The binder covered a surface made mostly of loops on its target, an Lcl C-terminal domain-containing protein from an unclassified Lysobacter. Nonpolar side chains lay there among acidic ones and stretches of accessible backbone. All the structures and outcomes described here were computed, and none was measured.

Target sequence: MNTSSTQIVTTVTPSTSLEWAVDTLCDGEAVSYATALTACAELGSGWRLPTIEEKLTQVRYDRIGPAIDTALFPDTALGAYWTSTVHAFSDTDVWVVDLFSGATGNYRKEGNFAYVRAVRTVEPSEGEEA

Starting binder, an 83-residue minibinder: QKELERYIDELINIIEHLKKRKKKKFSKREVDSIIESLLEAFKDHPEAQKALKNEKGKRDWDEVTKEELIDFLENFLDYLKKQ

Structure prediction before any mutation:
């Protein structure tokens, strides 16, 4: 991805459509990373944890508590959400996004708890698929 | 002052968001996270931080209903409005 004066953002572009689960999974409770993976897998149909780049697309930095469009995501916890993006130097850690402020951080996968919102990639089309 | 008015508006929004949450009880983990986030948000306002800690100390946080959390935040909001 190039980041010059005409910035081209990651693979999350207008031509890439993301579908987000509306609710925070696991009854709105923070869970272990292993449980987060299982919760997304049990939804089937391509649902997964977002990458850090995908998660950041829903963050709105002009607000806090939560830093997200609450009309779209009214069931958002005020805390850290798991992503699937592994830290570059430590495969025991993944990035998280704290939706109180939109701040990023990293958590060891073992011994930490965070919230889950699933995402999936959909084809960008005018299709009539349900 | 204008800074404080922005914080008041944000706290109102937080309270309204919590009212919309589906769950009716909040774990100590989530309550602590909210309080730590608020303390960080008021890092340049030590009197507000002190008031937030004082309001926290008035309650037993072992079992927290949505209504108890909202009442705590509304009491803090009332403090801010009087400053």
């Amino acid at each position: 991805m190039n980041t010059s004066s005409t910035q081209i953002v990651t693979t999350v572009t207008p031509s890439t459509s993301l579908e987000w689960a509306v609710d925070t999974l696991c009854d709105g409770e923070a869970v272990s990373y292993a449980t987060a993976l299982t919760a997304c897998a049990e939804l089937g149909s391509g649902w997964r944890l977002p990458t850090i780049e995908e998660k950041l697309t829903q963050v709105r930095y002009d607000r806090i508590g939560p830093a997200i469009d609450t009309a779209l995501f009214p069931d958002t916890a005020l805390g850290a959400y798991w992503t699937s993006t592994v830290h570059a130097f430590s495969d025991t850690d993944v990035w998280v996004v704290d939706l109180f402020s939109g701040a990023t951080g990293n958590y060891r996968k073992e011994g930490n708890f965070a919230y889950v919102r699933a995402v999936r990639t959909v084809e960008p089309s005018e299709g009539e698929e349900a | 002052q204008k800074e404080l008015e922005r914080y008041i508006d944000e706290l109102i929004n937080i309270i309204e968001h919590l009212k919309k949450r589906k769950k009716k009880k909040f774990s100590k983990r989530e309550v602590d996270s909210i309080i730590e986030s608020l303390l960080e948000a008021f890092k340049d306002h030590p009197e507000a931080q002190k008031a937030l800690k004082n309001e926290k100390g008035k309650r037993d946080w072992d079992e927290v209903t949505k209504e108890e959390l909202i009442d705590f935040l509304e009491n803090f909001l009332d403090y801010l409005k009087k400053q």

The binder's first helix ran past the target's I64, G65 and F100 and set H17 against the stretch from P66 to L78. A basic binder loop, R21 to K23, met the target's D75, D23 and E29, and the second helix lay over the target's L78, F100, F113 and Y115. Each round made one or more replacements in the running best, initially this starting design.

In the first round, adding I14→R to the binder was predicted to make binding much weaker. I14, in the first helix, had rested against the target's G65 and F100, and with arginine there the complex could not be placed reliably. A long, charged side chain probably suited this nonpolar spot poorly. The starting design was kept.

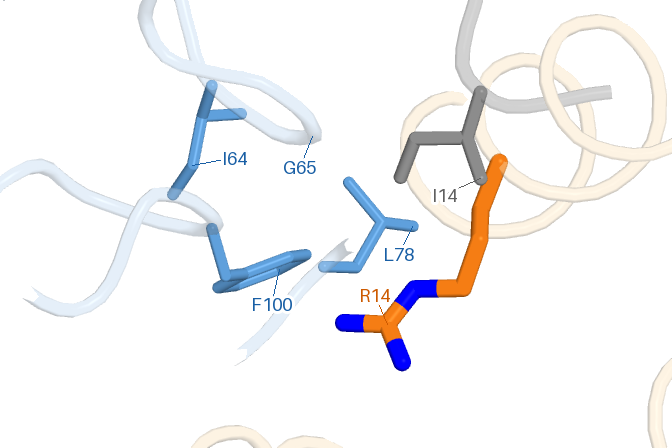
I14→R beside the target's G65 and F100, with the old side chain gray, the new one orange and target residues blue. In every panel, a dashed line is a polar contact in that particular model; some don't hold up in repeat predictions, and the text doesn't count them.

Round two combined I14→V, K25→R and L38→K, and the binder came out likely looser than the running best. V14 still met the target's G65 and F100, and loop position 25 only grazed the target's E29 with either side chain. K38, in the second helix, stayed against the target's F100 but brought a charge to that ring. This was a possible cost, though the contacts singled out no cause. The set was dropped.

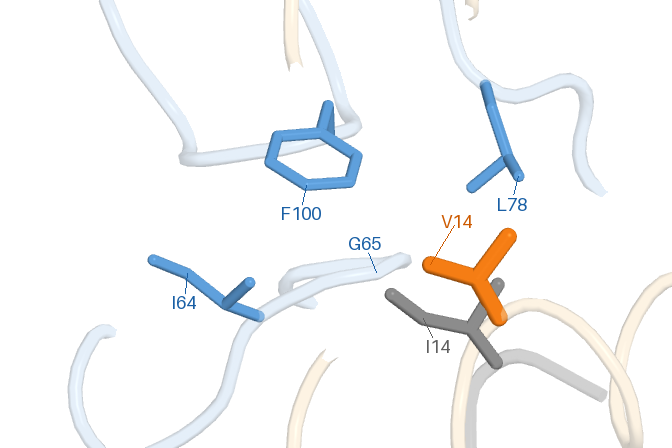
I14→V with the target's I64, G65, L78 and F100.

Within the binder, the K20→N, K23→Y and L38→H replacements of round three decreased predicted affinity. K23 had formed a salt bridge with the target's E29 and a hydrogen bond to its G28 backbone. Y23 bonded instead to the backbone of the target's T76 and L78, in a shifted pose where the binder's H17 lost its packing against P74 and T76. N20 made no lasting contact, and H38 remained by the target's F100. The new bonds apparently did not make up for those disturbed, and the starting design stood.

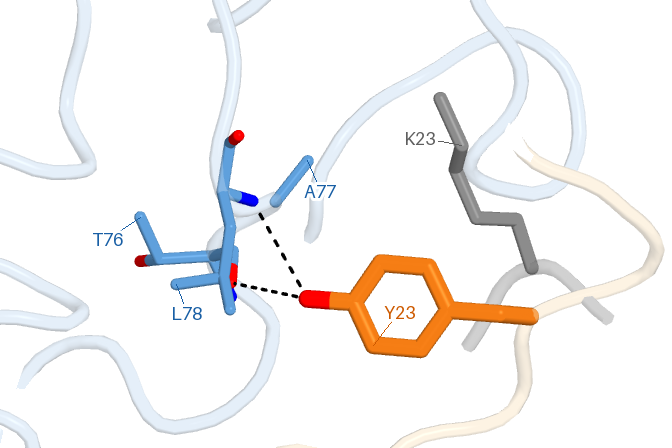
K23→Y near the target's T76, A77 and L78, with the old binder laid onto the new pose.

On the prediction for round four, E10→L would make binding stronger. The glutamate, in the first helix, had touched only the target's I64, whereas leucine reached F100 as well. The binder's N13 gained hydrogen bonds to the backbone of the target's I64 and G65, although L38 eased away from F100. Trading a charge for a compact greasy side chain plausibly suited these nonpolar neighbors. E10→L was carried forward in the new running best.

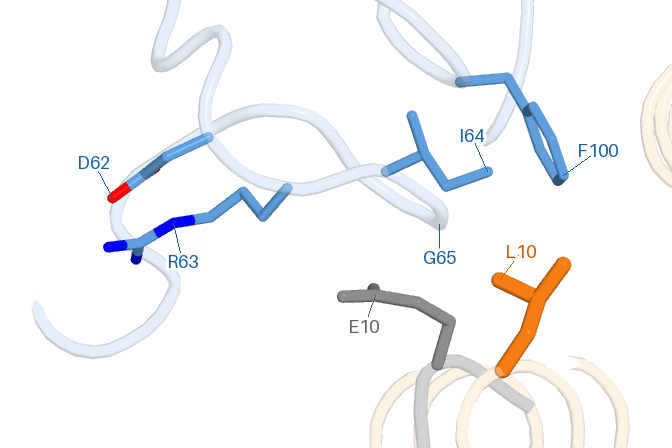
E10→L among the target's D62, R63, I64, G65 and F100.

Round five brought L10→F, K20→D and I34→V, which, put simply, were expected to make the binder stick much less tightly. F10 kept the target's I64 but lost F100, and the backbone bonds made by the binder's N13 disappeared. D20 gave up the lysine's contact with the target's P74, while the smaller V34 still touched L78. The first helix seemed less well seated, but the blame could not be divided, and none of the three was kept.

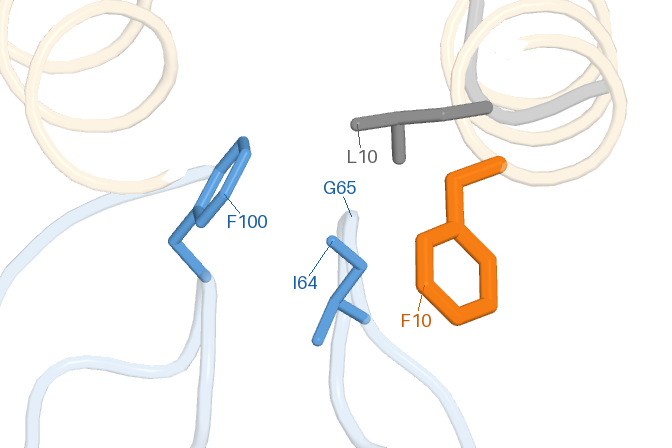
L10→F with the target's I64, G65 and F100.

With K20→P, S37→K and K56→H in round six, predicted binding went down. K37, in the second helix, added a salt bridge to the target's D98 while staying against F100. P20, however, lost the target's P74, and proline, lacking a backbone NH, may have strained the first helix. Position 56 lay away from the interface before and after. Any benefit from the bridge was hidden, and the running best did not change.

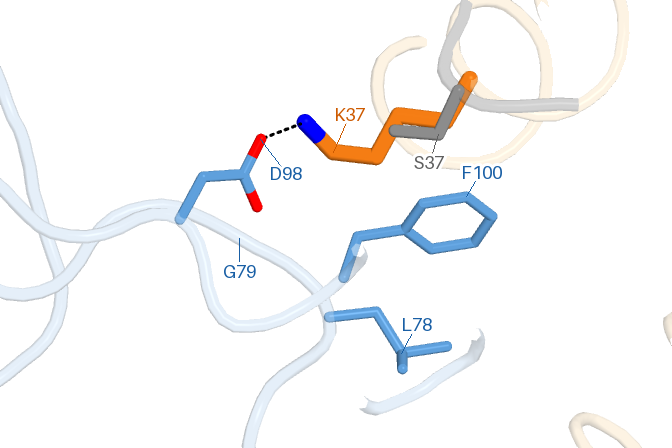
S37→K with the target's L78, G79, D98 and F100.

Adding R21→Y in round seven was expected to weaken binding. Tyrosine lay along the target's D75, T76 and A77 as arginine had, but could not form the salt bridge to D75. The neighboring binder residues K20 and K22 also lost contacts. This lone replacement suggested that covering the same surface was not enough without the positive charge, and R21 stayed.

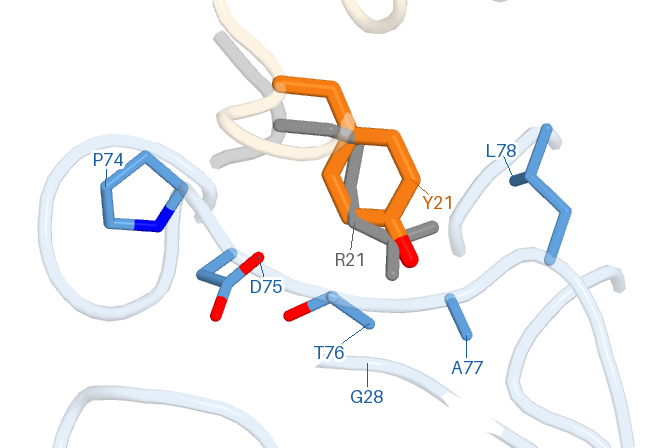
R21→Y along the target's D75, T76 and A77.

Round eight tried I14→L, R29→M and L38→H, leaving a binder likely far looser than the running best. L14 touched the target's L78 instead of G65 and F100, the binder's L10 lost F100 too, and N13 lost its backbone bonds. M29 against the target's A30 and H38 against F100 added contact, to no evident profit. Leucine branches farther from the backbone than isoleucine and may have fitted position 14 badly, although it was not tested alone. The set was discarded.

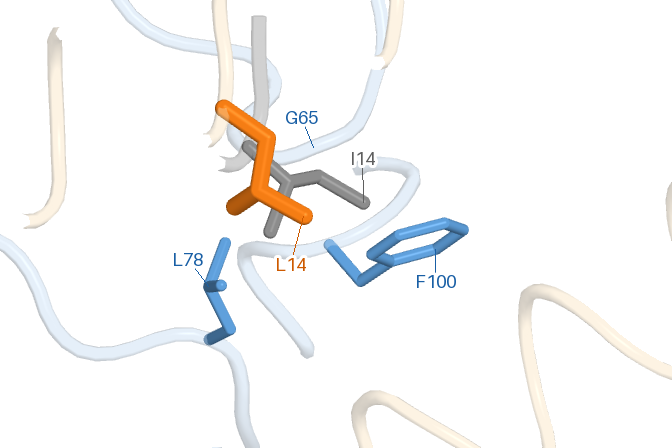
I14→L with the target's G65, L78 and F100.

In round nine, the K22→N replacement decreased the binder's modelled affinity. The loop lysine had formed a salt bridge with the target's D23 and, through its backbone, a hydrogen bond to D75. Asparagine still touched D75 but offered D23 only a neutral hydrogen bond. A positive charge probably served better between these aspartates, and K22 was retained.

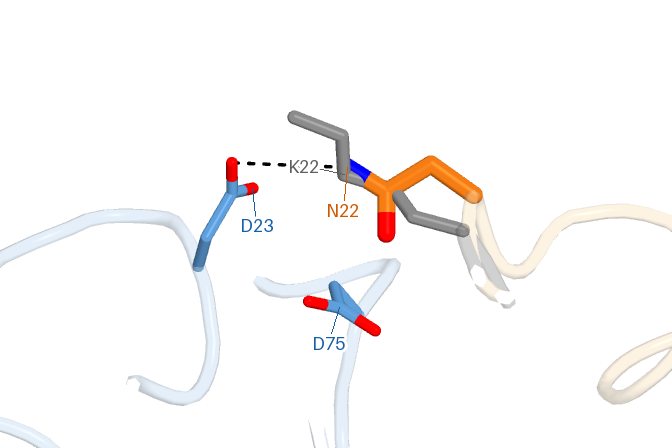
K22→N with the target's D23 and D75.

On the prediction for round ten, I14→V, S37→R and L38→I together would make binding stronger. Serine had touched only the target's F100, but R37 stretched across G79, D98 and F100 and formed a salt bridge with D98. I38 restored firm contact with that F100 ring, and V14 preserved the contacts of isoleucine. Some peripheral packing was lost, including that of the binder's R29 against the target's F113. Arginine's combination of reach and charge was a plausible source of the gain, but no variant isolated it. All three replacements joined E10→L in the running best.

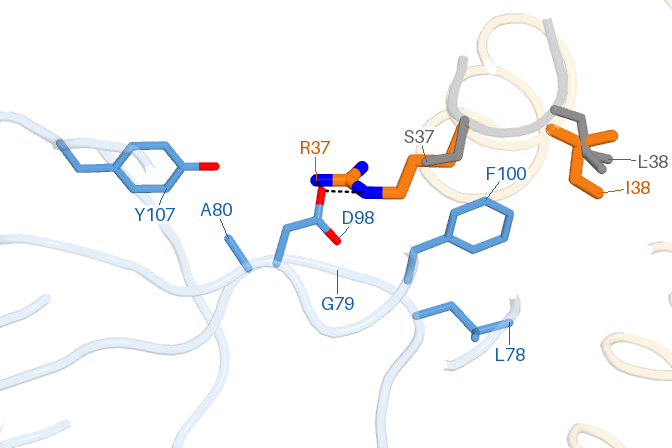
S37→R and L38→I near the target's G79, D98 and F100.

Round eleven made K23→L, E30→Q and I34→L, and the binder was predicted, in short, to stick less tightly. Q30 replaced a like-charge pairing with the target's E29 by a hydrogen bond, though it lost the bond to Y115. L34 reached the target's F100 as well as L78. The binder's L23, meanwhile, gave up both the bridge to the target's E29 and the bond to G28, which may have outweighed those gains. The set was not kept.

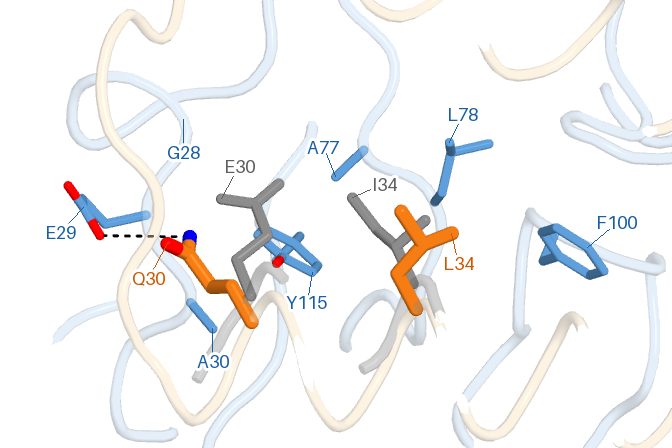
E30→Q and I34→L with the target's E29, L78, F100 and Y115.

For L10→W in round twelve, computed binding went down. Tryptophan kept the target's I64 and F100 and even added a hydrogen bond to the I64 backbone, while the binder's K20 lost its bond to the target's T70. The local contacts did not explain the decline, though the bulky ring may have nudged the helix. Leucine stayed.

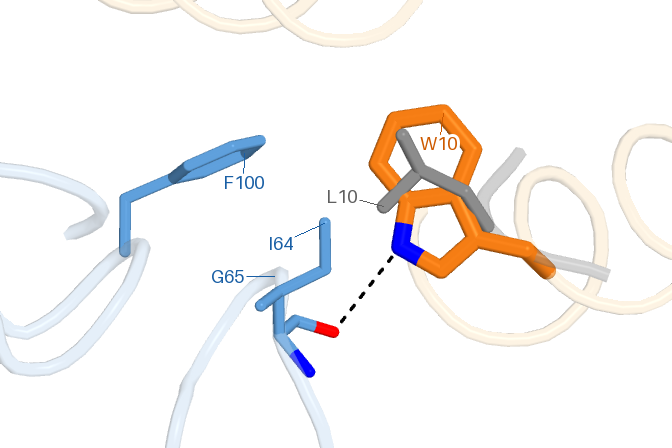
L10→W with the target's I64, G65 and F100.

Adding R29→H in round thirteen was predicted to leave binding about the same. In the running best, this second-helix arginine only brushed the target's A30 and F113, and histidine made no persistent contact. There was apparently little to lose at this edge of the interface, and the running best kept R29.

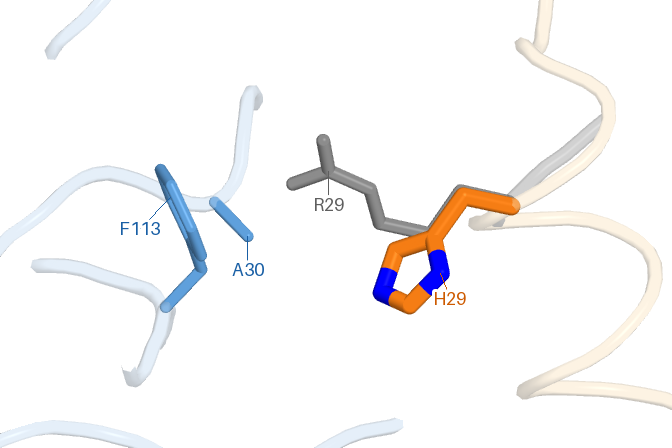
R29→H near the target's A30 and F113.

Round fourteen combined L18→I, R21→K and K22→L, and the result was likely much looser than the running best. I18 touched the target's L78 as leucine had. K21 kept the salt bridge to the target's D75 but no longer lay along D75 to A77, and L22 lost hold of D23 and D75 altogether. The binder's H17 and K20 also slipped from the target's T70. Read with round seven, this hinted that position 21 needed arginine's broad contact as well as its charge. All three were dropped.

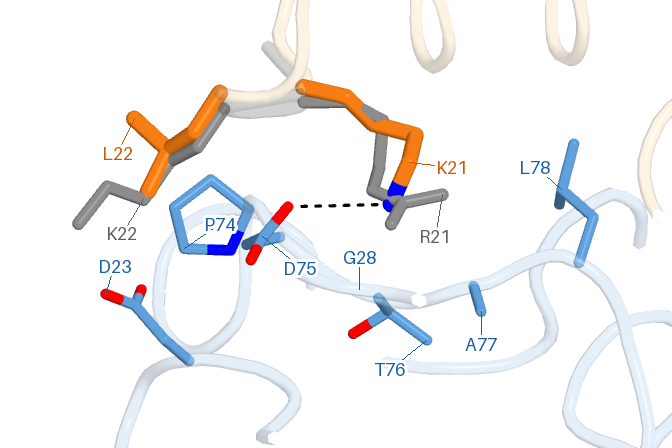
R21→K and K22→L with the target's D23, D75, T76 and A77.

Within the binder, L10→Y, L18→I and R37→K in round fifteen sharply decreased predicted affinity. Y10 and I18 touched the same target residues as the leucines before them. K37 kept the salt bridge to the target's D98 but lacked arginine's packing against G79 and D98, and the binder's I38 came away from F100. Lysine may have filled the site less well, though the ring at 10 and the altered branching at 18 could also have contributed. The running best stood.

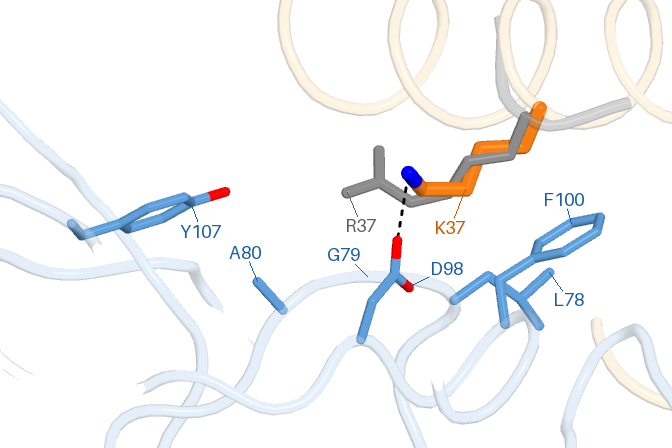
R37→K with the target's G79, D98 and F100.

On the prediction for round sixteen, N13→H, L18→F and K22→R would make binding weaker. N13 had by then only skimmed the target's I64 and G65, whereas H13 lay against G65 and P66 and bonded to the P66 backbone. F18 stayed on the target's L78. R22 kept the bridge to the target's D23 but lost its backbone bond to D75, and the binder's R21 lost packing there too. That loosening may have cost more than H13 supplied, and the set was rejected.

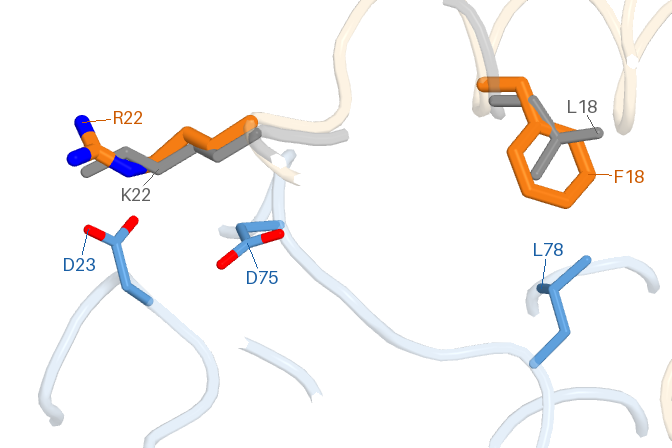
K22→R and L18→F with the target's D23, D75 and L78.

Round seventeen joined R21→Y, K22→N and R37→F, which, put simply, were expected to make the binder stick far less tightly. No dependable arrangement of the complex emerged, so new contacts could not be read. The replacements removed the charges paired with the target's D75, D23 and D98, and the first two had each been unfavorable alone. None was carried forward.

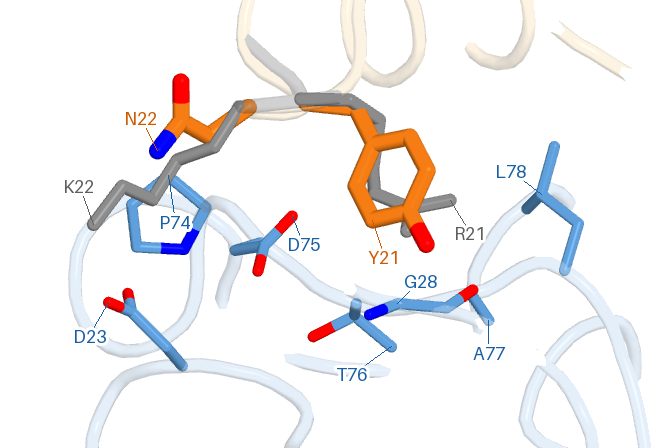
R21→Y and K22→N near the target's D23 and D75, with the variant laid onto the earlier design's pose.

With K23→N, R29→W and R37→F in round eighteen, predicted binding went down steeply. The binder's N23 lost the lysine's links to the target's G28 and E29, and F37 met I64 and F100 but left G79 and D98. W29 settled against the target's A30 and F113, and the binder's E30 gained contacts. Added aromatic surface apparently could not make up for the lost charge pairs, and the running best was unchanged.

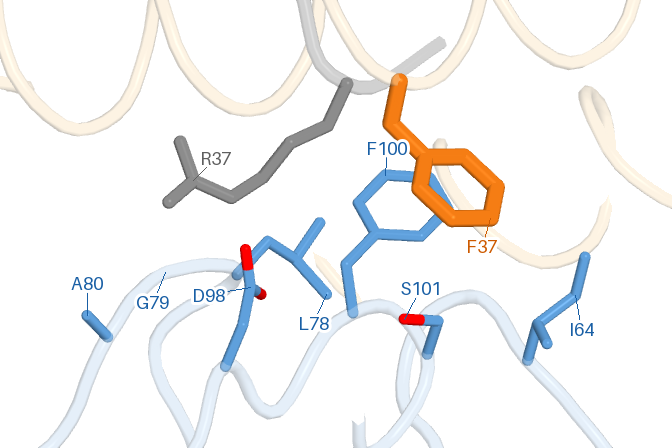
R37→F with the target's I64, G79, D98 and F100.

The best design overall was therefore the one from round ten, carrying E10→L, I14→V, S37→R and L38→I. Its interface was modelled with confidence, and it was predicted to bind far better than the starting design.

Final binder: QKELERYIDLLINVIEHLKKRKKKKFSKREVDSIIERILEAFKDHPEAQKALKNEKGKRDWDEVTKEELIDFLENFLDYLKKQ

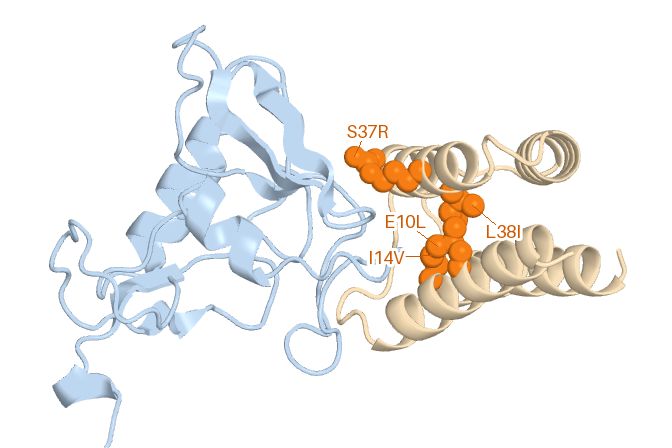
The whole final complex, with the target pale blue, the binder pale orange and the side chains that differ from the start as orange spheres.

For this target, the predictions favored moderately sized aliphatic side chains around its I64, G65 and F100: leucine at binder position 10, valine or isoleucine at 14, and isoleucine at 38, the last supported only in combination. The binder's L18 and I34 covered the target's L78, and H17, never varied, bonded to the T76 backbone. Around this core the predictions favored positive charges facing the target's acids, with R21 for D75, K22 for D23, K23 for E29 and R37 for D98. The evidence was most direct at 21 and 22, while position 29 accepted histidine with little effect.

The predictions argued against a charge at 14, aromatic rings at 10, and neutral replacements for the salt-bridging residues. Even swaps between lysine and arginine appeared only in designs that fared worse, as did replacements of K20, which lay against the target's T70 and P74, though these always came with other changes.